Student: The target is a RES domain-containing protein from Gammaproteobacteria, possibly just one domain of it.

Its sequence is: MTETLPSLPRITLRDQTGYRLINSKYPPVSLFDDVADEHEFNALHALQALTNPRLLDQDAILNGLKKGEIPFGIAGCSYAVAPFTHVNPDGSRFSDGSFGVLYVADTVETALAEVAYHQEHYWRRVPGLKFERLVLRGLQVNFSTDYARDATVLPVDHAVYDPCHYHVSQALGAALKNAECAALRYHSVRRRGAVCWGLFTPAGVTGVRQCAHYEMMWDGQAITSIGKITLTKPAPRPRNGRLG

The starting minibinder, 69 residues long, is: MNRAERQARMDELSKRMYELLDEDHEVLRRYEAGEISEEESKRLRKPLAPEFFRVFDEFGQLDAKTHPW

Backbone model:
Amino acid sequence: MTETLPSLPRITLRDQTGYRLINSKYPPVSLFDDVADEHEFNALHALQALTNPRLLDQDAILNGLKKGEIPFGIAGCSYAVAPFTHVNPDGSRFSDGSFGVLYVADTVETALAEVAYHQEHYWRRVPGLKFERLVLRGLQVNFSTDYARDATVLPVDHAVYDPCHYHVSQALGAALKNAECAALRYHSVRRRGAVCWGLFTPAGVTGVRQCAHYEMMWDGQAITSIGKITLTKPAPRPRNGRLG
Amino acid sequence: MNRAERQARMDELSKRMYELLDEDHEVLRRYEAGEISEEESKRLRKPLAPEFFRVFDEFGQLDAKTHPW
Repeated sequence: MTETLPSLPRITLRDQTGYRLINSKYPPVSLFDDVADEHEFNALHALQALTNPRLLDQDAILNGLKKGEIPFGIAGCSYAVAPFTHVNPDGSRFSDGSFGVLYVADTVETALAEVAYHQEHYWRRVPGLKFERLVLRGLQVNFSTDYARDATVLPVDHAVYDPCHYHVSQALGAALKNAECAALRYHSVRRRGAVCWGLFTPAGVTGVRQCAHYEMMWDGQAITSIGKITLTKPAPRPRNGRLG
Repeated sequence: MNRAERQARMDELSKRMYELLDEDHEVLRRYEAGEISEEESKRLRKPLAPEFFRVFDEFGQLDAKTHPW
């Protein structure tokens, strides 16, 4: 494979809002939000660093993140950082699994479409799985960067957007990561006309907050039901009053 | 580790994270109610956070293998 990678225009992203879905088994966003500065955040993560020798590099704190890339003090900081410390080794559209990408979508509906496709592939590989339910917590991610590139200039039939084969898009992602690109804007493959962003660093994230909850139902063949759910158990502790 | 084992472990870790959150919430309630000082609140919260992040890290490693998005 020797396809020339496309040259993408630089764009500025300002006060962008994106949506992401996480496993609802993670606790609510804003854990330890009263951690106000770098010293307290570092103290909280010190034990983790001692148990992972790869974090002994002076320029890296969490699996290769540089100290200056962590947006200390924002709401939901741990959730902004997690995609870069817990990387799927099988990769994603723009990474072969050697580095993290924080994926966010223009709407929750787009995020649901993206998750459903990938979750369906995971479930299809489980022999004999006749029924499964996944409950997802919606996150609103606010971000800004001057160092983004725009793949929406490419036609939707470009090899970067191959629905099943990520080799070309992963080569693009690696080139962008190596060039210290902070974010890529691209067409959603799973929802026609929609937009997604892949963030190659958490540095531009200014906040993460929780919104509604959603469920997906696997019937043994496909995901056939996706819906917003209403919580019926007692409300979470009232820090910001949100119920999903 | 198969899918069922991964889910069972993730359930255990989730439960543990929520328990630590509840303990932290109770310390904050006592501080906001004036029952304990800011210094005592920090002292009581100090052992909770390292265990929480250790559990959070293990959960994150398991969760990352389920889907890339």

What is the site like?

Tutor: The binder's two helices lie against the target's loop from K25 to F32 and the surface around L44 and H86. Its tail reaches toward target Y103 and H118. Nobody has made or assayed these binders, so every structure and outcome here is a prediction. Each step alters the template, the best design so far, and its swaps carry forward only if the variant outperforms that template.

Student: Step 1 is K to R at position 65 of the binder. What happens?

Tutor: The lysine grazes target N88, P89 and Y122. The swap is predicted to be tolerated, without gain, so the template stays. Arginine rests against P89 and preserves the charge, which may be why little changes.

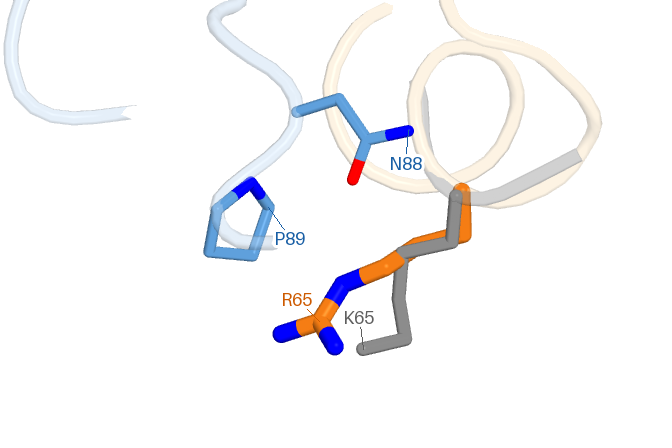
K to R at position 65 is shown with the old side chain gray, the new one orange, and target N88 and P89 blue. Throughout, dashed lines are the polar contacts of just the one model drawn; the text follows the consensus of the predictions, so the two can differ.

Student: Step 2 pairs D to L at position 63 with H to E at position 67.

Tutor: The aspartate hydrogen-bonds to target N23 and touches Y26, while the histidine lies against V115, H118 and Q119. The pair underperforms in silico. No reliable pose emerges, but losing a hydrogen bond or putting charge beside a valine could be responsible.

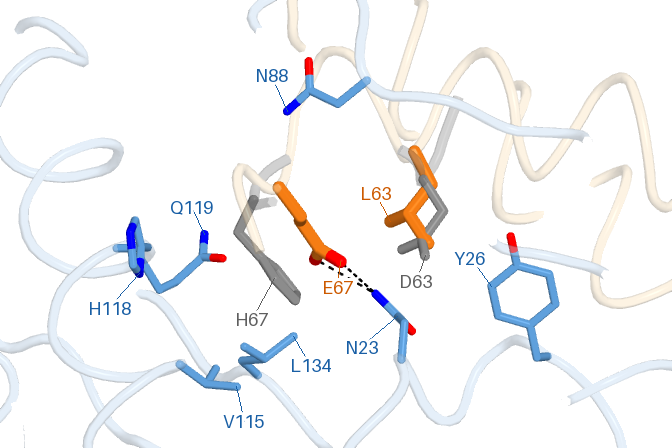
D to L at position 63 and H to E at position 67 appear with target N23, Y26, V115 and H118.

Student: What about step 3, G to H at position 60 and W to V at position 69?

Tutor: The glycine skims target Y26 and H86. The tryptophan nestles among Y103, V104, A105, A111, V115, H118 and C196 and hydrogen-bonds to E114. This variant scores far below the template. Its placement is uncertain; valine may underfill the pocket, or histidine may crowd the space glycine leaves.

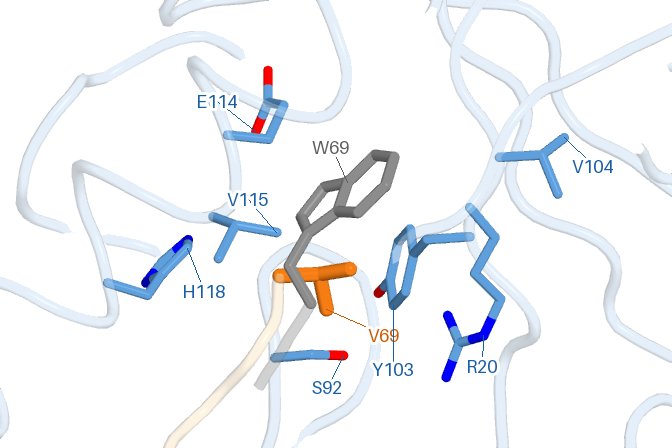
W to V at position 69 is drawn with target Y103, V104, E114 and H118.

Student: Step 4 brings L to S at position 28 and T to V at position 66.

Tutor: The leucine hardly reaches target D34, and the threonine leans on Y122. The modelled interaction is essentially unchanged. Serine finds no lasting partner, while valine still meets Y122, suggesting that this contact needs no hydroxyl.

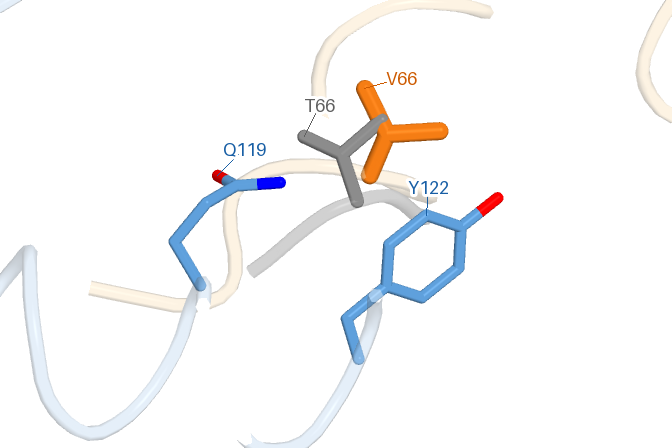
T to V at position 66 is shown beside target Q119 and Y122.

Student: And step 5, P to Q at position 68?

Tutor: The proline sits against target S92 and H118. The variant scores about level with the template. Glutamine holds no steady contact, so the proline's packing seems dispensable.

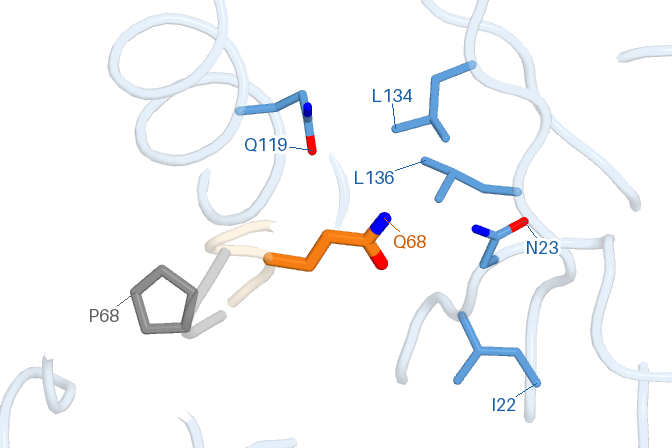
P to Q at position 68 appears with target N23, Q119 and L134, the old binder overlaid on the new pose.

Student: Step 6 combines S to E at position 14, F to L at position 59 and A to T at position 64.

Tutor: The serine hydrogen-bonds to the backbone of target K25, and the phenylalanine covers K25 and Y26. The alanine touches H86 and bonds through its backbone to N88. Together the swaps are predicted to be severely damaging. There is no dependable pose, though enlarging two small, close-fitting residues and removing a ring could each contribute.

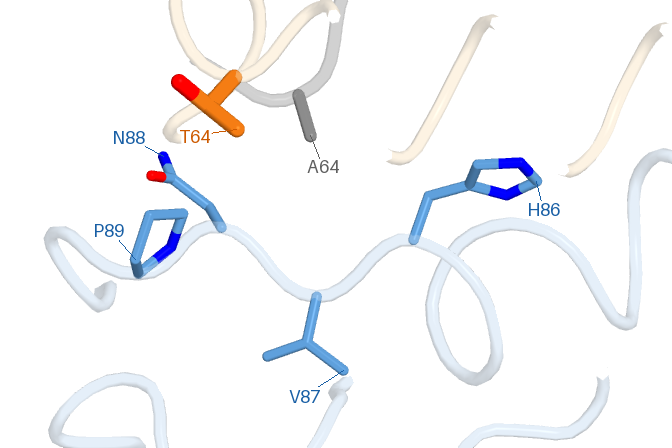
A to T at position 64 is drawn near target H86, V87, N88 and P89.

Student: Step 7 has R to K at position 6, F to D at position 53 and Q to M at position 61.

Tutor: The arginine hydrogen-bonds to target Y122, the phenylalanine presses on L44 and H45, and the glutamine brushes H86. The modelled interaction gets much weaker, leaving the pose unresolved. A carboxylate in a hydrophobic contact is a plausible cause, but that swap is not isolated.

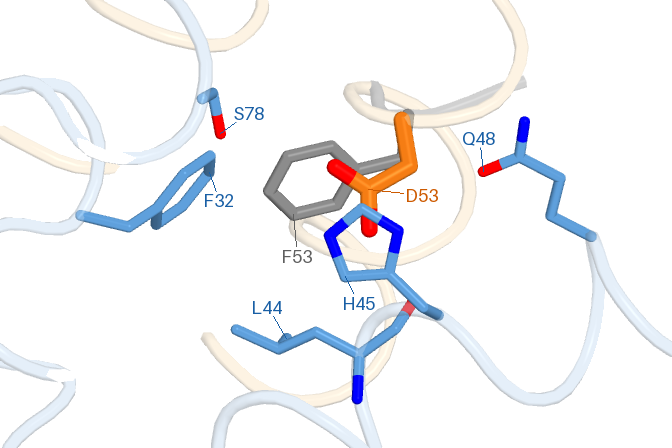
F to D at position 53 appears with target F32, L44 and H45, the variant overlaid on the earlier pose.

Student: How does step 8 fare, with Y to F at position 18 and F to E at position 59?

Tutor: The tyrosine lies on target P27 and P28 and hydrogen-bonds to R137 and the Y26 backbone. The phenylalanine covers K25 and Y26. The pair underperforms badly in silico. Without a trustworthy pose, this step alone cannot separate losing a hydroxyl from trading a ring for a charge.

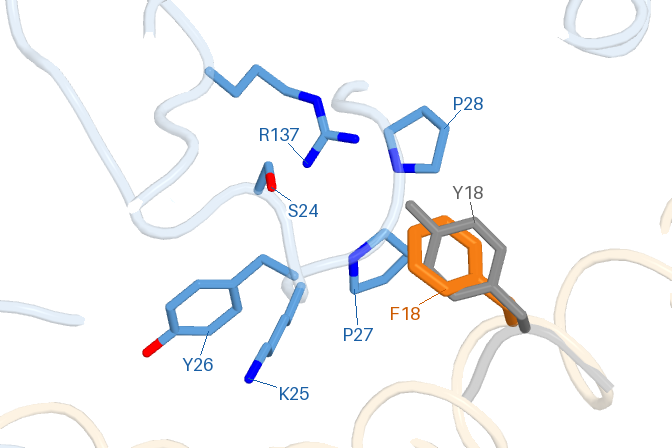
Y to F at position 18 is shown with target Y26, P27, P28 and R137, the variant placed on the earlier pose.

Student: Step 9 makes F to L at position 56, F to I at position 59 and D to E at position 63.

Tutor: All three original residues touch target Y26. Binder F56 also meets target S78, Y79, A82 and H86, while the other two reach K25 and N23 respectively. The result scores far below the template and has no settled pose. Swaps that look conservative may jointly dismantle the packing around Y26.

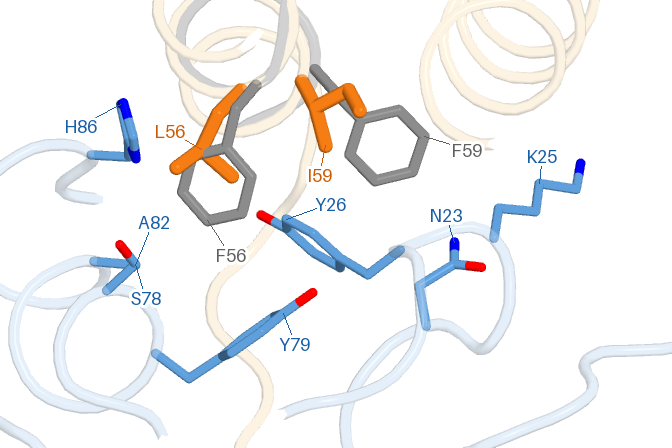
F to L at position 56 and F to I at position 59 are superposed on the earlier pose, near target K25, Y26, Y79 and H86.

Student: Step 10 is D to F at position 24 with Q to N at position 61.

Tutor: The aspartate touches target F32, and the glutamine brushes H86. The pair is predicted to be tolerated, and the starting design remains the template. Phenylalanine reaches V35 and L44, and asparagine hydrogen-bonds to R54. Binder D63 loses its bond to target N23, perhaps offsetting those gains.

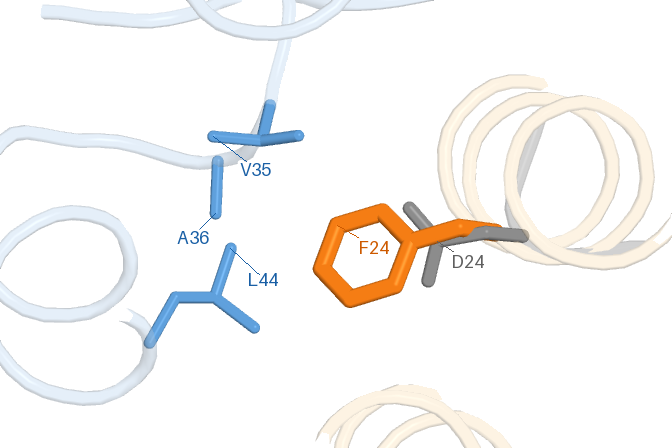
D to F at position 24 appears with target V35, A36 and L44, the old binder overlaid on the new pose.

Student: Step 11 combines Y to F at position 18, L to F at position 21 and L to K at position 28.

Tutor: The tyrosine lies on target P27 and P28 and bonds to Y26 and R137. The first leucine touches P28 and L31, and the second grazes D34. The modelled interaction gets stronger, and this becomes the template. Binder F18 spans target K25 through P28, binder F21 adds target P27, and the lysine only skims D34. Broader aromatic cover of the loop is a likely reason. It also suggests that step 8 suffers mainly from its glutamate.

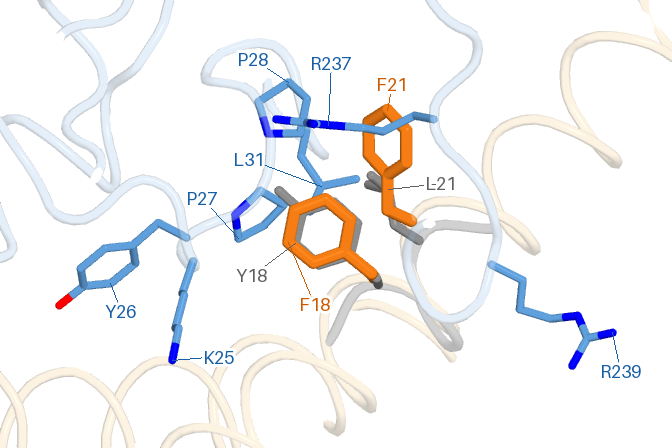
Y to F at position 18 and L to F at position 21 are drawn with target K25 through P28 and L31.

Student: What about step 12, S to H at position 14?

Tutor: The serine fits against target K25 and bonds to its backbone. The swap is predicted to be highly damaging. Histidine keeps that bond and reaches L243, but binder D11 loses its salt bridge to target K25, and binder M17 leaves target Y26. Extra bulk probably disturbs the neighbours, which would also fit step 6.

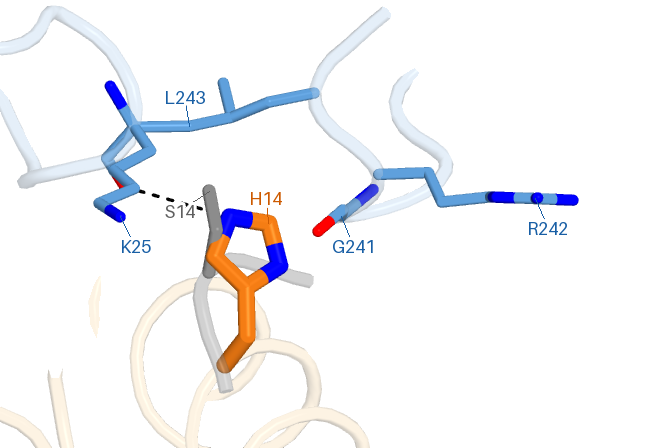
S to H at position 14 is shown beside target K25 and L243.

Student: Step 13 pairs K to R at position 65 with P to H at position 68.

Tutor: The lysine now rests on target P89, and the proline on S92 and H118. The pair outperforms the template in silico, so both swaps carry forward. Arginine keeps P89. Histidine hydrogen-bonds to N88, meets H118 and Y122, and bonds through its backbone to Q119. Since arginine alone is neutral in step 1, histidine probably supplies the gain, although the template differs.

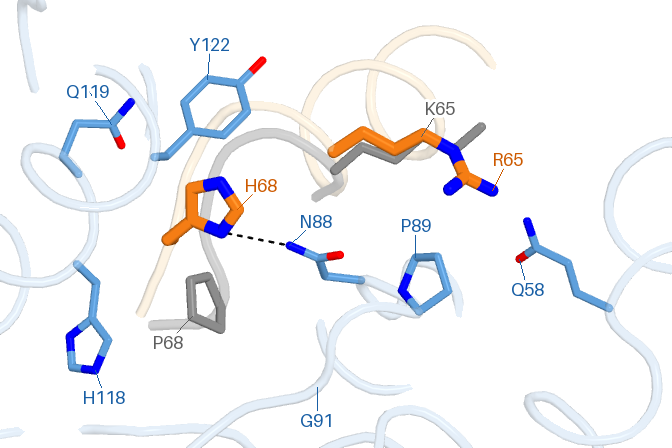
P to H at position 68 and K to R at position 65 appear with target N88, P89, H118 and Y122.

Student: Step 14 has R to L at position 3, F to Y at position 18 and Q to R at position 61.

Tutor: The arginine touches target V126 and L129 and pairs with E132. The phenylalanine spans K25 through P28, and the glutamine contacts H86 and the T85 backbone. The variant scores about the same and is not kept. Tyrosine regains its hydrogen bonds, while leucine retains only V126 and the new arginine makes glancing contacts. Gains and losses may cancel.

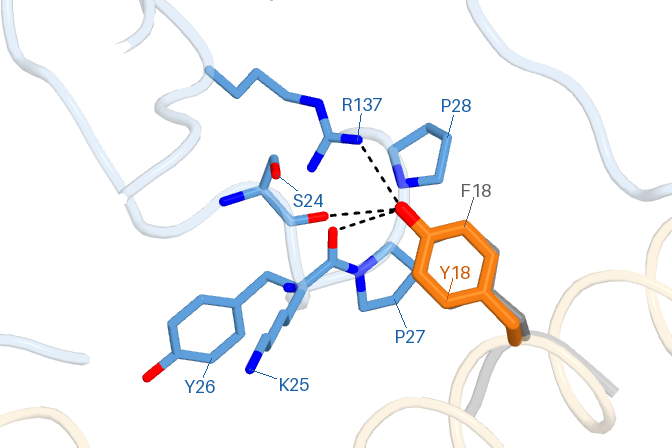
F to Y at position 18 is drawn with target S24 through P28 and R137.

Student: And step 15, F to L at position 59?

Tutor: The ring covers target K25 and Y26. With leucine, the modelled interaction gets weaker. Both partners remain, so the likely cost is a poorer fit than a broad, flat ring offers. That agrees with the other variants replacing this residue.

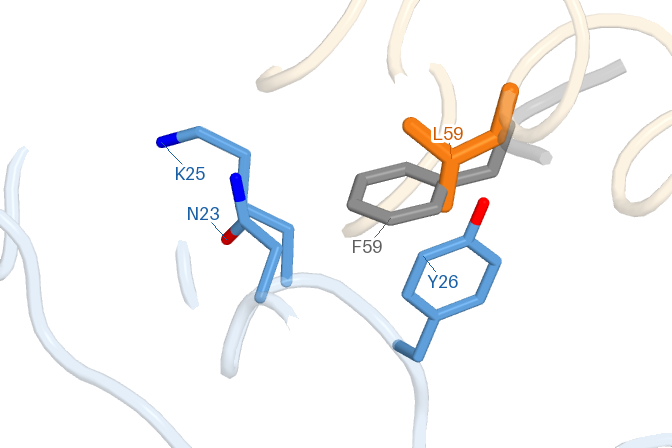
F to L at position 59 is shown near target N23, K25 and Y26.

Student: Step 16 is R to Y at position 3.

Tutor: The arginine touches target V126 and L129 and forms a salt bridge with E132. The swap is predicted to be advantageous and joins the template. Tyrosine keeps all three neighbours, adds Y122 and W123, and hydrogen-bonds to W123 and E132. A ring with a polar tip seems to suit this mixed patch, offering more than the leucine of step 14.

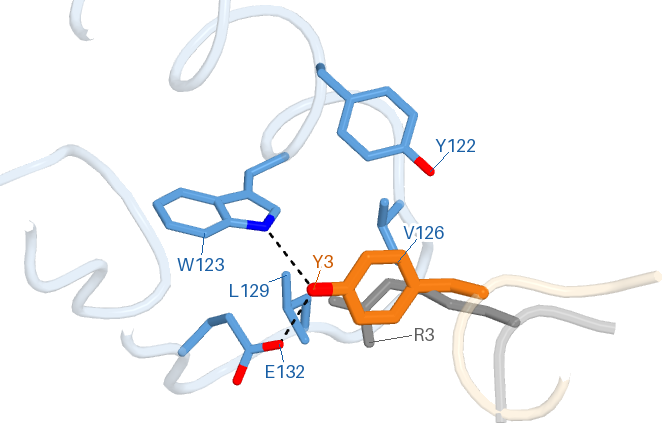
R to Y at position 3 appears among target Y122, W123, V126, L129 and E132.

Student: Step 17 brings K to S at position 15, D to M at position 24 and W to H at position 69.

Tutor: The lysine grazes target N240, the aspartate touches L31 and F32, and the tryptophan fills the pocket around Y103 and A111. This scores below the template. Serine has no steady partner, methionine keeps L31, and histidine manages only Y103 and a backbone bond with R93. An underfilled pocket is the likely problem, as in step 3, though neither step isolates it.

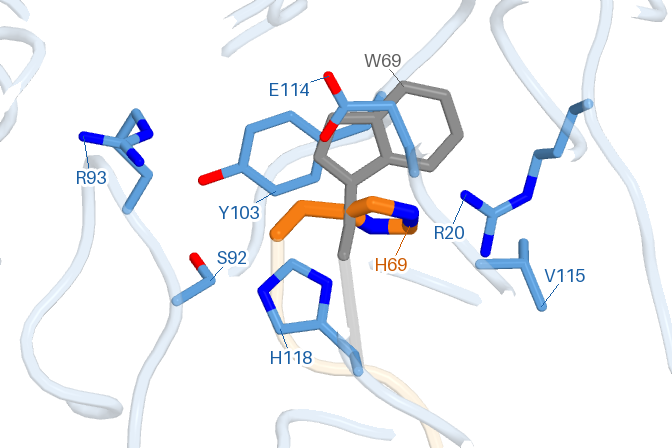
W to H at position 69 is drawn with target R93, Y103, E114 and H118.

Student: Step 18 combines D to N at position 11, F to Y at position 56 and D to P at position 57.

Tutor: The first aspartate pairs with target K25, the phenylalanine sits among Y26, S78, Y79, A82 and H86, and the second aspartate bonds to Q48 and H86. The set is predicted to be tolerated, leaving the template unchanged. Asparagine hydrogen-bonds to K25, tyrosine retains Y26 and H86, and proline scarcely meets H86. The contacts do not clearly explain why the losses cost so little.

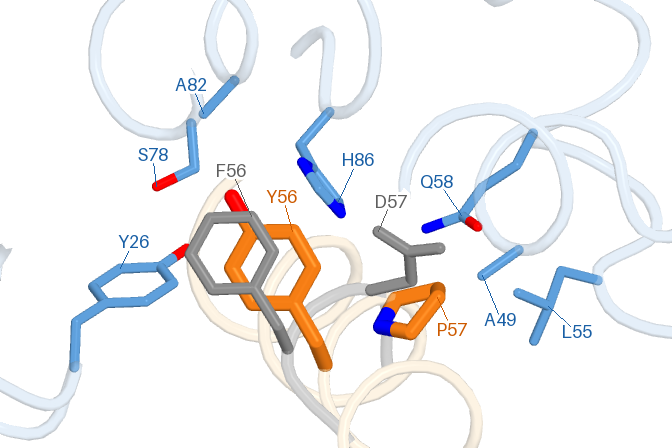
F to Y at position 56 and D to P at position 57 appear with target Y26, S78, A82 and H86.

Student: Which design comes out best?

Tutor: The template from step 16, which scores far above the start in silico. It carries Y3, F18, F21, K28, R65 and H68.

Its sequence is: MNYAERQARMDELSKRMFELFDEDHEVKRRYEAGEISEEESKRLRKPLAPEFFRVFDEFGQLDARTHHW

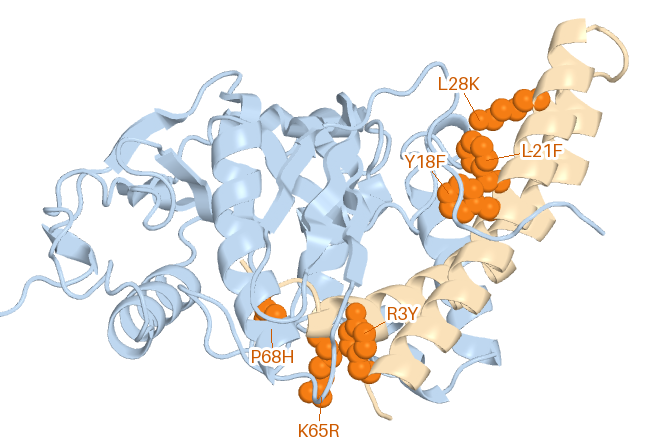
The whole final complex shows the target in pale blue and the binder in pale orange, with side chains that differ from the start as orange spheres.

Student: So what does this target want from a binder?

Tutor: The predictions favor aromatic side chains across several patches. The clearest cases are tyrosine at position 3, against target W123 and E132, and phenylalanine at 59, over K25 and Y26. Combined swaps also support rings at 18 and 21 along target P27 and P28, histidine at 68 beside N88, and tryptophan at 69 in the Y103 pocket. Less directly, they support phenylalanine at 53 against L44 and an aromatic at 56 between Y26 and H86.

They also favor a small serine at 14, bonded to the target's K25 backbone, whereas binder positions 28, 65 and 66 look more forgiving. The changes to avoid, on these predictions, are added bulk at 14, smaller side chains at 59 or 69, and acidic residues in place of the packing rings at 53, 59 or 67.